# Shaping a nanobody against a two-component response regulator

A tyrosine in a surface loop marks this site on the target, a two-component response regulator, with a methionine and several lysines nearby. All structures and shifts in binding described here are computed, and none has been checked by measurement.

Target: MKNLVLMEPHSFTCMAIRTLIPEDVKIRGALKGYPPLQSMLDAEMIDIVIMEIYDTNLFPMDGIDFIRRNVHHWNRVTLIICTDVDNIFLIKELMKCKARVLISKKDDIASIQHAIDKGISGDYYCSSNLLAVVNADNNQLSLTSSELRVMSLLLNNNTPIEISEYLGVSYKTVQTHKRNVMQKLGARNSFGLLKIGYEYKAKL

Starting nanobody: QLQLVESGGGLVQAGGSLRLSCTASGSTNHMGWFRQGPGKEREFVAVILGNDGPAVYVDSVKGRFTISRDNAKNTLYLQMNSLKSEDTAVYYCAANTGPTFLLDYWGKGTRVTVSS

Structure prediction before any mutation:
Amino acid sequence: MKNLVLMEPHSFTCMAIRTLIPEDVKIRGALKGYPPLQSMLDAEMIDIVIMEIYDTNLFPMDGIDFIRRNVHHWNRVTLIICTDVDNIFLIKELMKCKARVLISKKDDIASIQHAIDKGISGDYYCSSNLLAVVNADNNQLSLTSSELRVMSLLLNNNTPIEISEYLGVSYKTVQTHKRNVMQKLGARNSFGLLKIGYEYKAKL
Amino acid sequence: QLQLVESGGGLVQAGGSLRLSCTASGSTNHMGWFRQGPGKEREFVAVILGNDGPAVYVDSVKGRFTISRDNAKNTLYLQMNSLKSEDTAVYYCAANTGPTFLLDYWGKGTRVTVSS
């Protein structure tokens, strides 16, 4: 019997995903955040993780960071990502992660069920619209992890001071990353950066 | 450096069939087909994940196109049936060699024209 943990911050979505998990798989936990997920993963009693890449703070880089710092688990533990995130930069970072299955929450229920079943049996799966998002723009732009963190927080209406506090880095460091992101994206000011970020979110 | 070479494109009547091939110069993990129609952005068509599948298709080709691969020959196929004028495009083969879903290697493409 395989042991599964689910991490999904929205209660209704969590209940819906639970109904798609086969009866012969034991659900060991349904969690809303990364600290309890980390604890369960480190106990090495988990065979399958289904997770969203953000928690109640709605910051997708938290999920990406969690996946990266746990890379030593993913050879044995099947990682299934089920997300409604559609930002092209974040999807590109997800495509580089060592997940077995990558599911869009925009898929119909039958497709999500199929994808979960594939992950449980050890097969690969990736939603077609996530594959399409990555290839809709042949932009070769690459952001560093720090730049992506700062950009994501700016696009979620955080000030540089709030970002400094959240990331535990100096205000000057945040401003340096913001400047670098603006240069890489061709934004001349903060309004231009928000406009560019909005356009990428809208272009799915 | 992995190289991908497509073949099998051509002119075909609407309702007809065509089979595309893509030969890789070495071992691959995920392999797929993308296409770019006149005046359009490149779009996803189909992918085979890993050596044995599964296959994933864009909705517009489900039931009409079949993706397959011959691992001994490092060759990917796309069987296209019931072709429509909307299928007119340059078809690109894409692949990677690692466990992620990012396809790093691309062929130069083969043109498919569907006439009415």

Numbering runs sequentially along each chain, not by an antibody scheme. Every change is in the binder, and each variant is built from and compared with the best design so far.

## p.Val56Tyr, p.Pro99Glu and p.Phe101Leu

Problem: Val56, just past CDR2, touches target Ser128. In CDR3, Pro99 meets target Lys98, and Phe101 nestles among target Met95, Arg100 to Leu102, and Tyr124 to Cys126. If you tried these changes, what would you anticipate?

Solution: A large predicted decline, with no reliable pose. Shrinking Phe101 may contribute, but the effects cannot be separated.

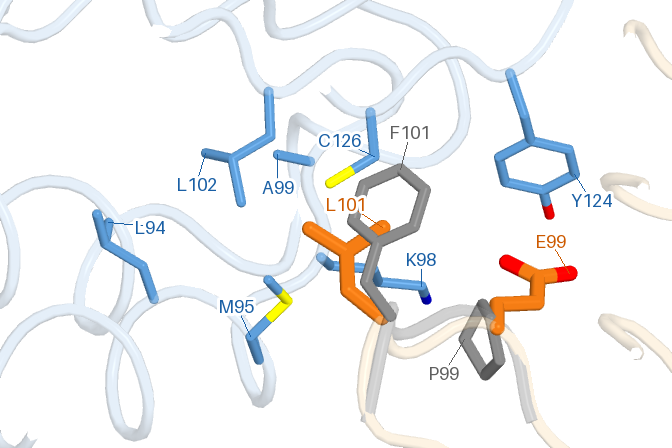
Changes p.Phe101Leu and p.Pro99Glu on the earlier pose, old side chains gray and new orange, with target Met95, Lys98 and Tyr124 in blue. These views use one predicted model apiece and draw its polar contacts as dashes; the description keeps to bonds found in a majority of the models.

## p.Thr100Glu

Problem: Thr100 in CDR3 touches target Lys96 and hydrogen-bonds to the backbone of target Met95. Is binding enhanced by glutamate?

Solution: Yes, greatly, in the prediction, and the change is kept. Glu100 loses that bond but still touches Lys96. Binder Leu102 gains a backbone hydrogen bond with Met95, and binder Pro99 reaches target Tyr124. A long polar side chain probably suits the lysine.

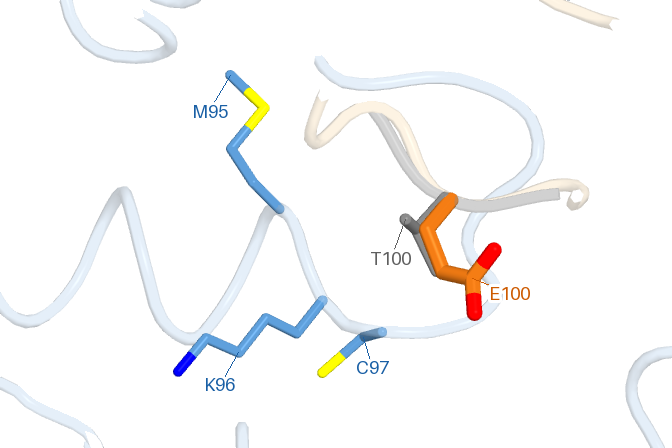
Change p.Thr100Glu beside target Met95, Lys96 and Cys97.

## p.Asn29Phe, p.Pro99Phe and p.Phe101Leu

Problem: Asn29 in CDR1 grazes target Tyr124, Pro99 touches target Lys98 and Tyr124, and Phe101 fills the pocket by target Met95. Is this variant a gain or a loss, in your view?

Solution: Seemingly a large loss in modelled binding. Without a trustworthy pose, no single change can be blamed.

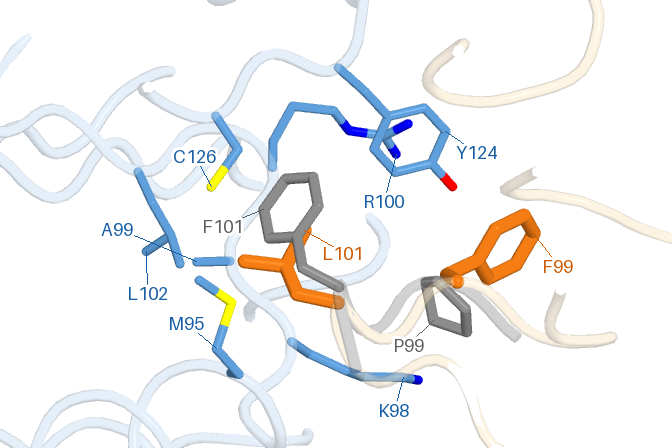
Changes p.Phe101Leu and p.Pro99Phe on the earlier pose, near target Met95, Lys98 and Tyr124.

## p.Val47Thr, p.Gly50Asp and p.Leu103Val

Problem: Val47, just before CDR2, rests on target Leu131. Gly50 in CDR2 brushes target Tyr124, and Leu103 in CDR3 meets target Val134. What outcome would you anticipate?

Solution: A steep computed decline, with no dependable placement. Weaker hydrophobic packing or crowding by the aspartate could be responsible.

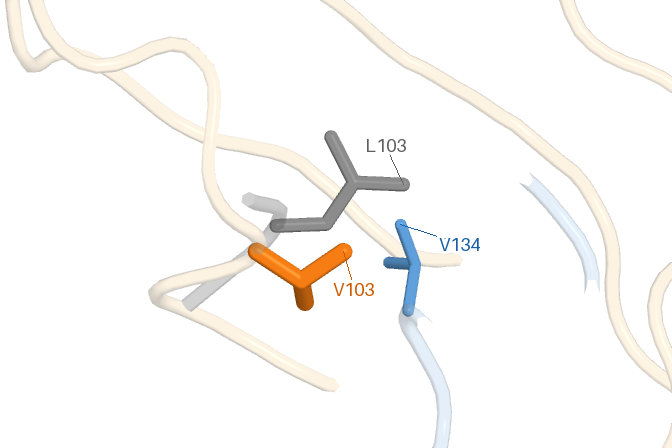
Change p.Leu103Val on the earlier pose, beside target Val134.

## p.Glu100Ile

Problem: Glu100 lies against target Lys96. Is binding enhanced by isoleucine?

Solution: No, predicted binding is greatly diminished, and the pose is uncertain. A branched, nonpolar side chain seems a poor neighbour for this lysine.

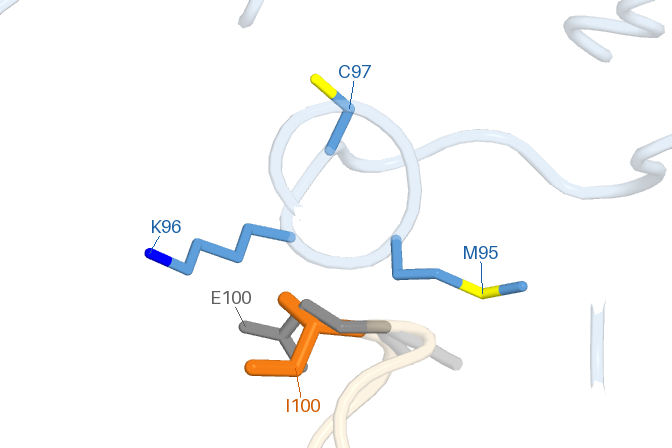
Change p.Glu100Ile on the earlier pose, near target Met95 and Lys96.

## p.Asn51Arg and p.Leu102Tyr

Problem: Asn51 in CDR2 has no lasting target contact. Binder Leu102 touches target Met95 and Lys96, sharing a backbone hydrogen bond with Met95. Would you call this variant a gain or a loss?

Solution: Seemingly a gain in predicted binding, and both changes carry forward. Tyr102 keeps the same contacts, Arg51 finds no steady partner, and binder Pro99 leaves target Tyr124. The contacts do not explain the gain.

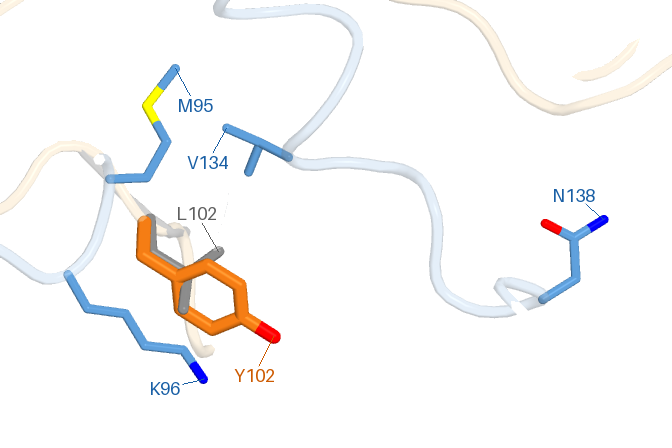
Change p.Leu102Tyr near target Met95, Lys96 and Val134.

## p.Asn29Phe, p.Leu49His and p.Tyr102Leu

Problem: Asn29 skims target Tyr124, Leu49 in CDR2 lies along target Tyr124 to Cys126, and Tyr102 meets target Met95 and Lys96. What would you anticipate from these changes?

Solution: A predicted improvement, and all three are kept. Phe29 rests against Tyr124, His49 adds a hydrogen bond to the Cys126 backbone, and the restored binder Leu102 retains its contacts. Binder Pro54 gains target Asp123 and Tyr125, while binder Pro99 trades target Lys98 for Tyr124. Aromatic packing and the new bond plausibly both help.

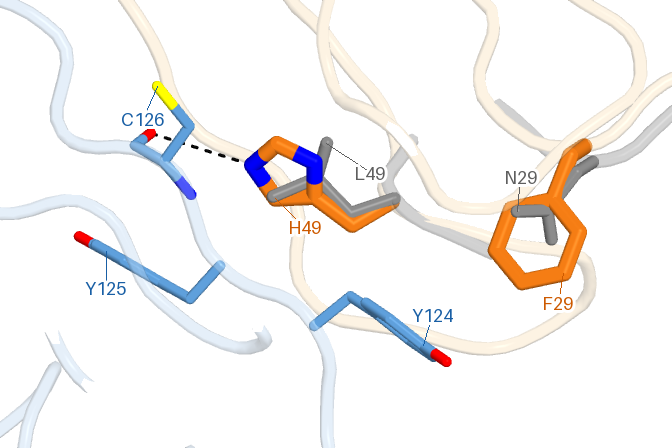
Changes p.Leu49His and p.Asn29Phe beside target Tyr124, Tyr125 and Cys126.

## p.Pro54Ala

Problem: Pro54 in CDR2 contacts target Lys118, Asp123 and Tyr125. Is binding enhanced by alanine?

Solution: No, modelled binding is diminished. Ala54 only grazes target Lys118 and Tyr124. The proline ring probably supplies both contact surface and loop stiffness.

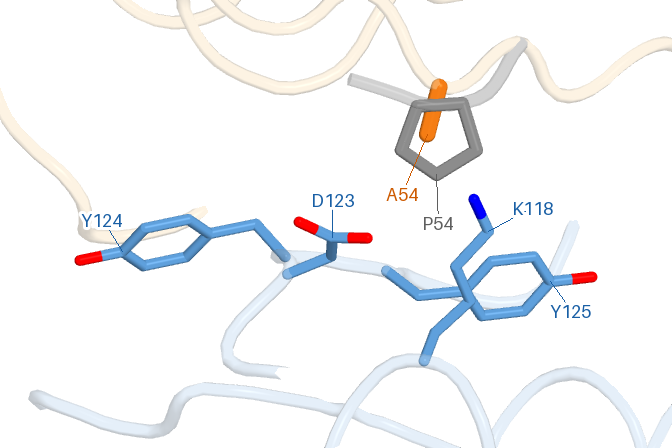
Change p.Pro54Ala near target Lys118, Asp123 and Tyr125.

## p.Phe29Val and p.Phe101Leu

Problem: Phe29 leans on target Tyr124, and Phe101 occupies the pocket beside target Met95. Is this pair a gain or a loss?

Solution: Seemingly a large loss, as computed. Val29 has no steady contact, and Leu101 keeps its backbone bond but touches only target Met95, Tyr124 and Cys126. Binder His49 and Pro99 also lose packing. Both replacements are probably too small.

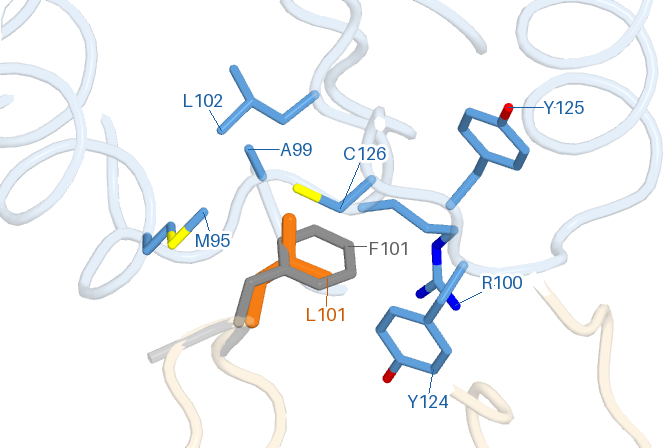
Change p.Phe101Leu among target Met95, Tyr124 and Cys126.

## p.Glu100Met, p.Phe101Leu and p.Leu102Trp

Problem: Glu100 touches target Lys96, while binder Phe101 and Leu102 both form backbone hydrogen bonds with target Met95. If you changed all three, what would you anticipate?

Solution: A sharp predicted decline, with no credible pose. Reshaping consecutive residues may disturb the backbone pairing.

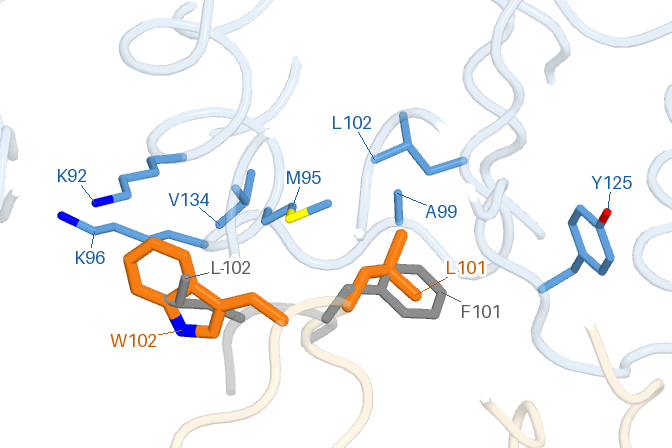
Changes p.Phe101Leu and p.Leu102Trp on the earlier pose, near target Met95, Lys96 and Val134.

## p.Pro99Tyr and p.Glu100Gln

Problem: Pro99 contacts target Tyr124, and Glu100 contacts target Lys96. Is binding enhanced by this variant?

Solution: No, predicted binding is essentially unaltered, so the best design so far stays. Tyr99 and Gln100 keep the same partners. Length and polarity may matter more than charge at binder position 100, though the two changes could offset each other.

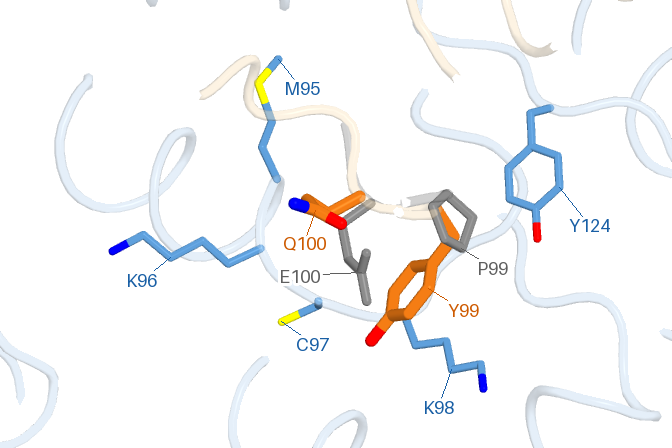
Changes p.Glu100Gln and p.Pro99Tyr near target Lys96, Lys98 and Tyr124.

## p.His49Phe, p.Val56Tyr and p.Glu100Ile

Problem: His49 hydrogen-bonds to target Cys126, Val56 touches target Tyr125 and Ser128, and Glu100 meets target Lys96. Would you judge this a gain or a loss?

Solution: Seemingly a heavy loss in modelled binding, and the pose shifts. Phe49 lacks the hydrogen bond, Tyr56 loses Ser128, and Ile100 still touches Lys96. Binder Val47 and Pro54 shed contacts too. Lost polarity and added bulk may share the blame.

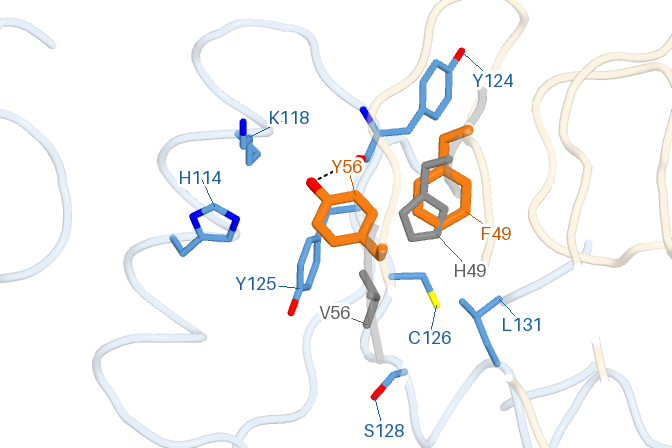
Changes p.His49Phe and p.Val56Tyr near target Tyr125, Cys126 and Ser128.

## p.His49Ile

Problem: His49 lies along target Tyr124 to Cys126, bonding to the Cys126 backbone. What would you anticipate from isoleucine?

Solution: A large computed decline. Ile49 touches the same residues without the hydrogen bond, which suggests that packing alone is not enough here. Binder His30 also loses target Tyr124, and binder Pro54 loses target Asp123.

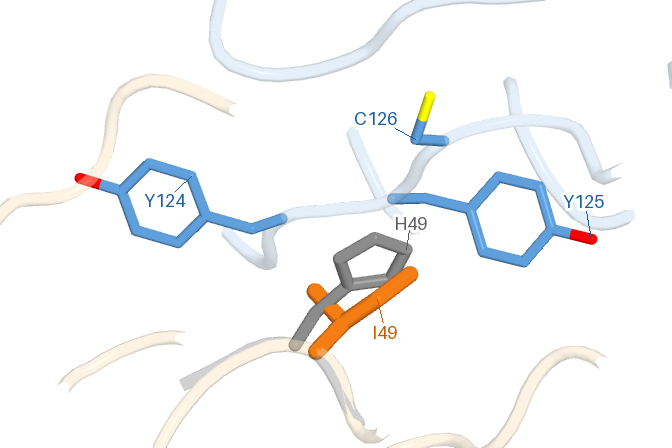
Change p.His49Ile beside target Tyr124, Tyr125 and Cys126.

## p.Phe101Leu

Problem: Phe101 spans target Met95, Arg100 to Leu102, and Tyr124 to Cys126. Is binding enhanced by leucine alone?

Solution: No, it is predicted to diminish. Leu101 preserves the backbone bond to Met95 but packs against only Met95 and Cys126. It apparently cannot fill the space as the ring does.

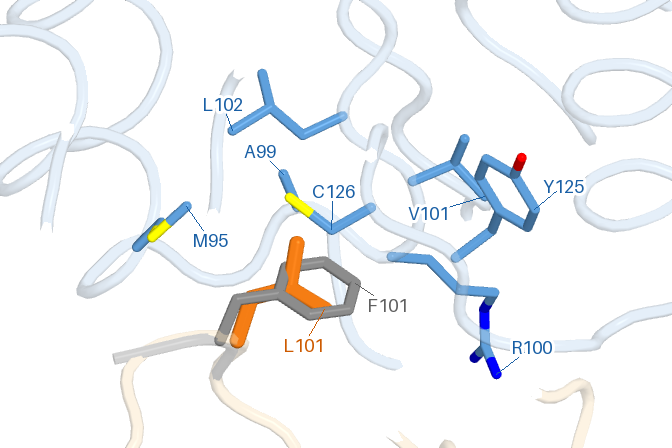
Change p.Phe101Leu among target Met95, Val101, Tyr125 and Cys126.

## p.Phe29Val

Problem: Phe29 sits against target Tyr124. Is valine a gain or a loss, in your view?

Solution: Seemingly a large loss in predicted binding. Val29 scarcely reaches the tyrosine, so contact between the two rings probably matters a great deal.

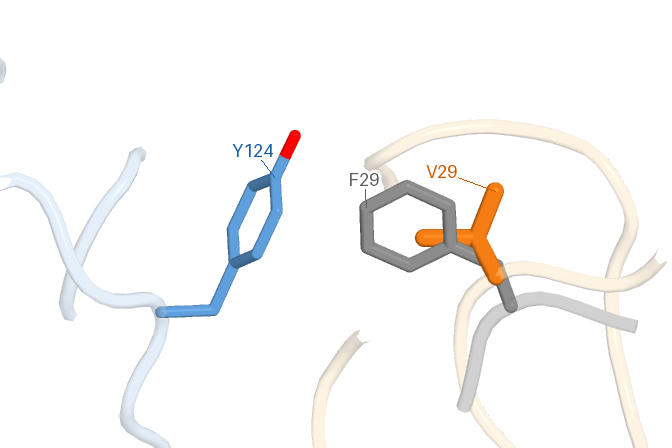
Change p.Phe29Val beside target Tyr124.

## p.Asn29Phe, p.Leu49His, p.Asn51Arg and p.Thr100Glu together

The best design overall carries these four changes. It is predicted to bind far better than the start, and its interface is modelled with confidence.

Final nanobody: QLQLVESGGGLVQAGGSLRLSCTASGSTFHMGWFRQGPGKEREFVAVIHGRDGPAVYVDSVKGRFTISRDNAKNTLYLQMNSLKSEDTAVYYCAANTGPEFLLDYWGKGTRVTVSS

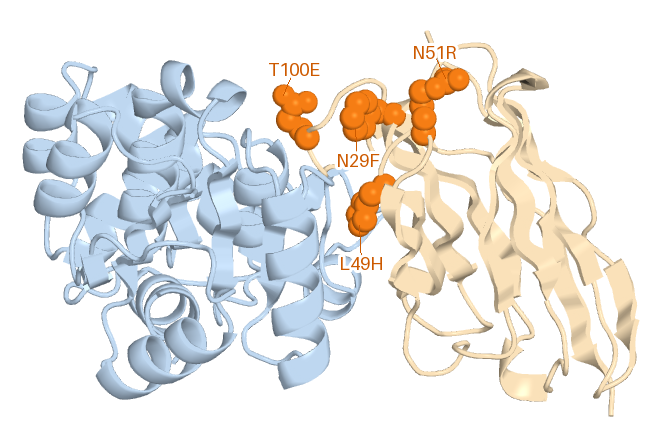
The whole final complex, target pale blue and binder pale orange, with side chains that differ from the start as orange spheres.

## What this target wants

The predictions favor a binder that grips two patches. At target Tyr124 to Cys126, they favor an aromatic ring at binder position 29, a histidine at 49 that both packs and hydrogen-bonds, and proline at 54. At target Met95 and Lys96, they favor a long polar side chain at binder position 100 and backbone hydrogen bonds from 101 and 102, with leucine or tyrosine fitting at 102. Binder Phe101 bridges the two patches.

They disfavor smaller side chains at binder positions 29, 54 and 101, a purely hydrophobic residue in place of His49, and a branched nonpolar one at 100.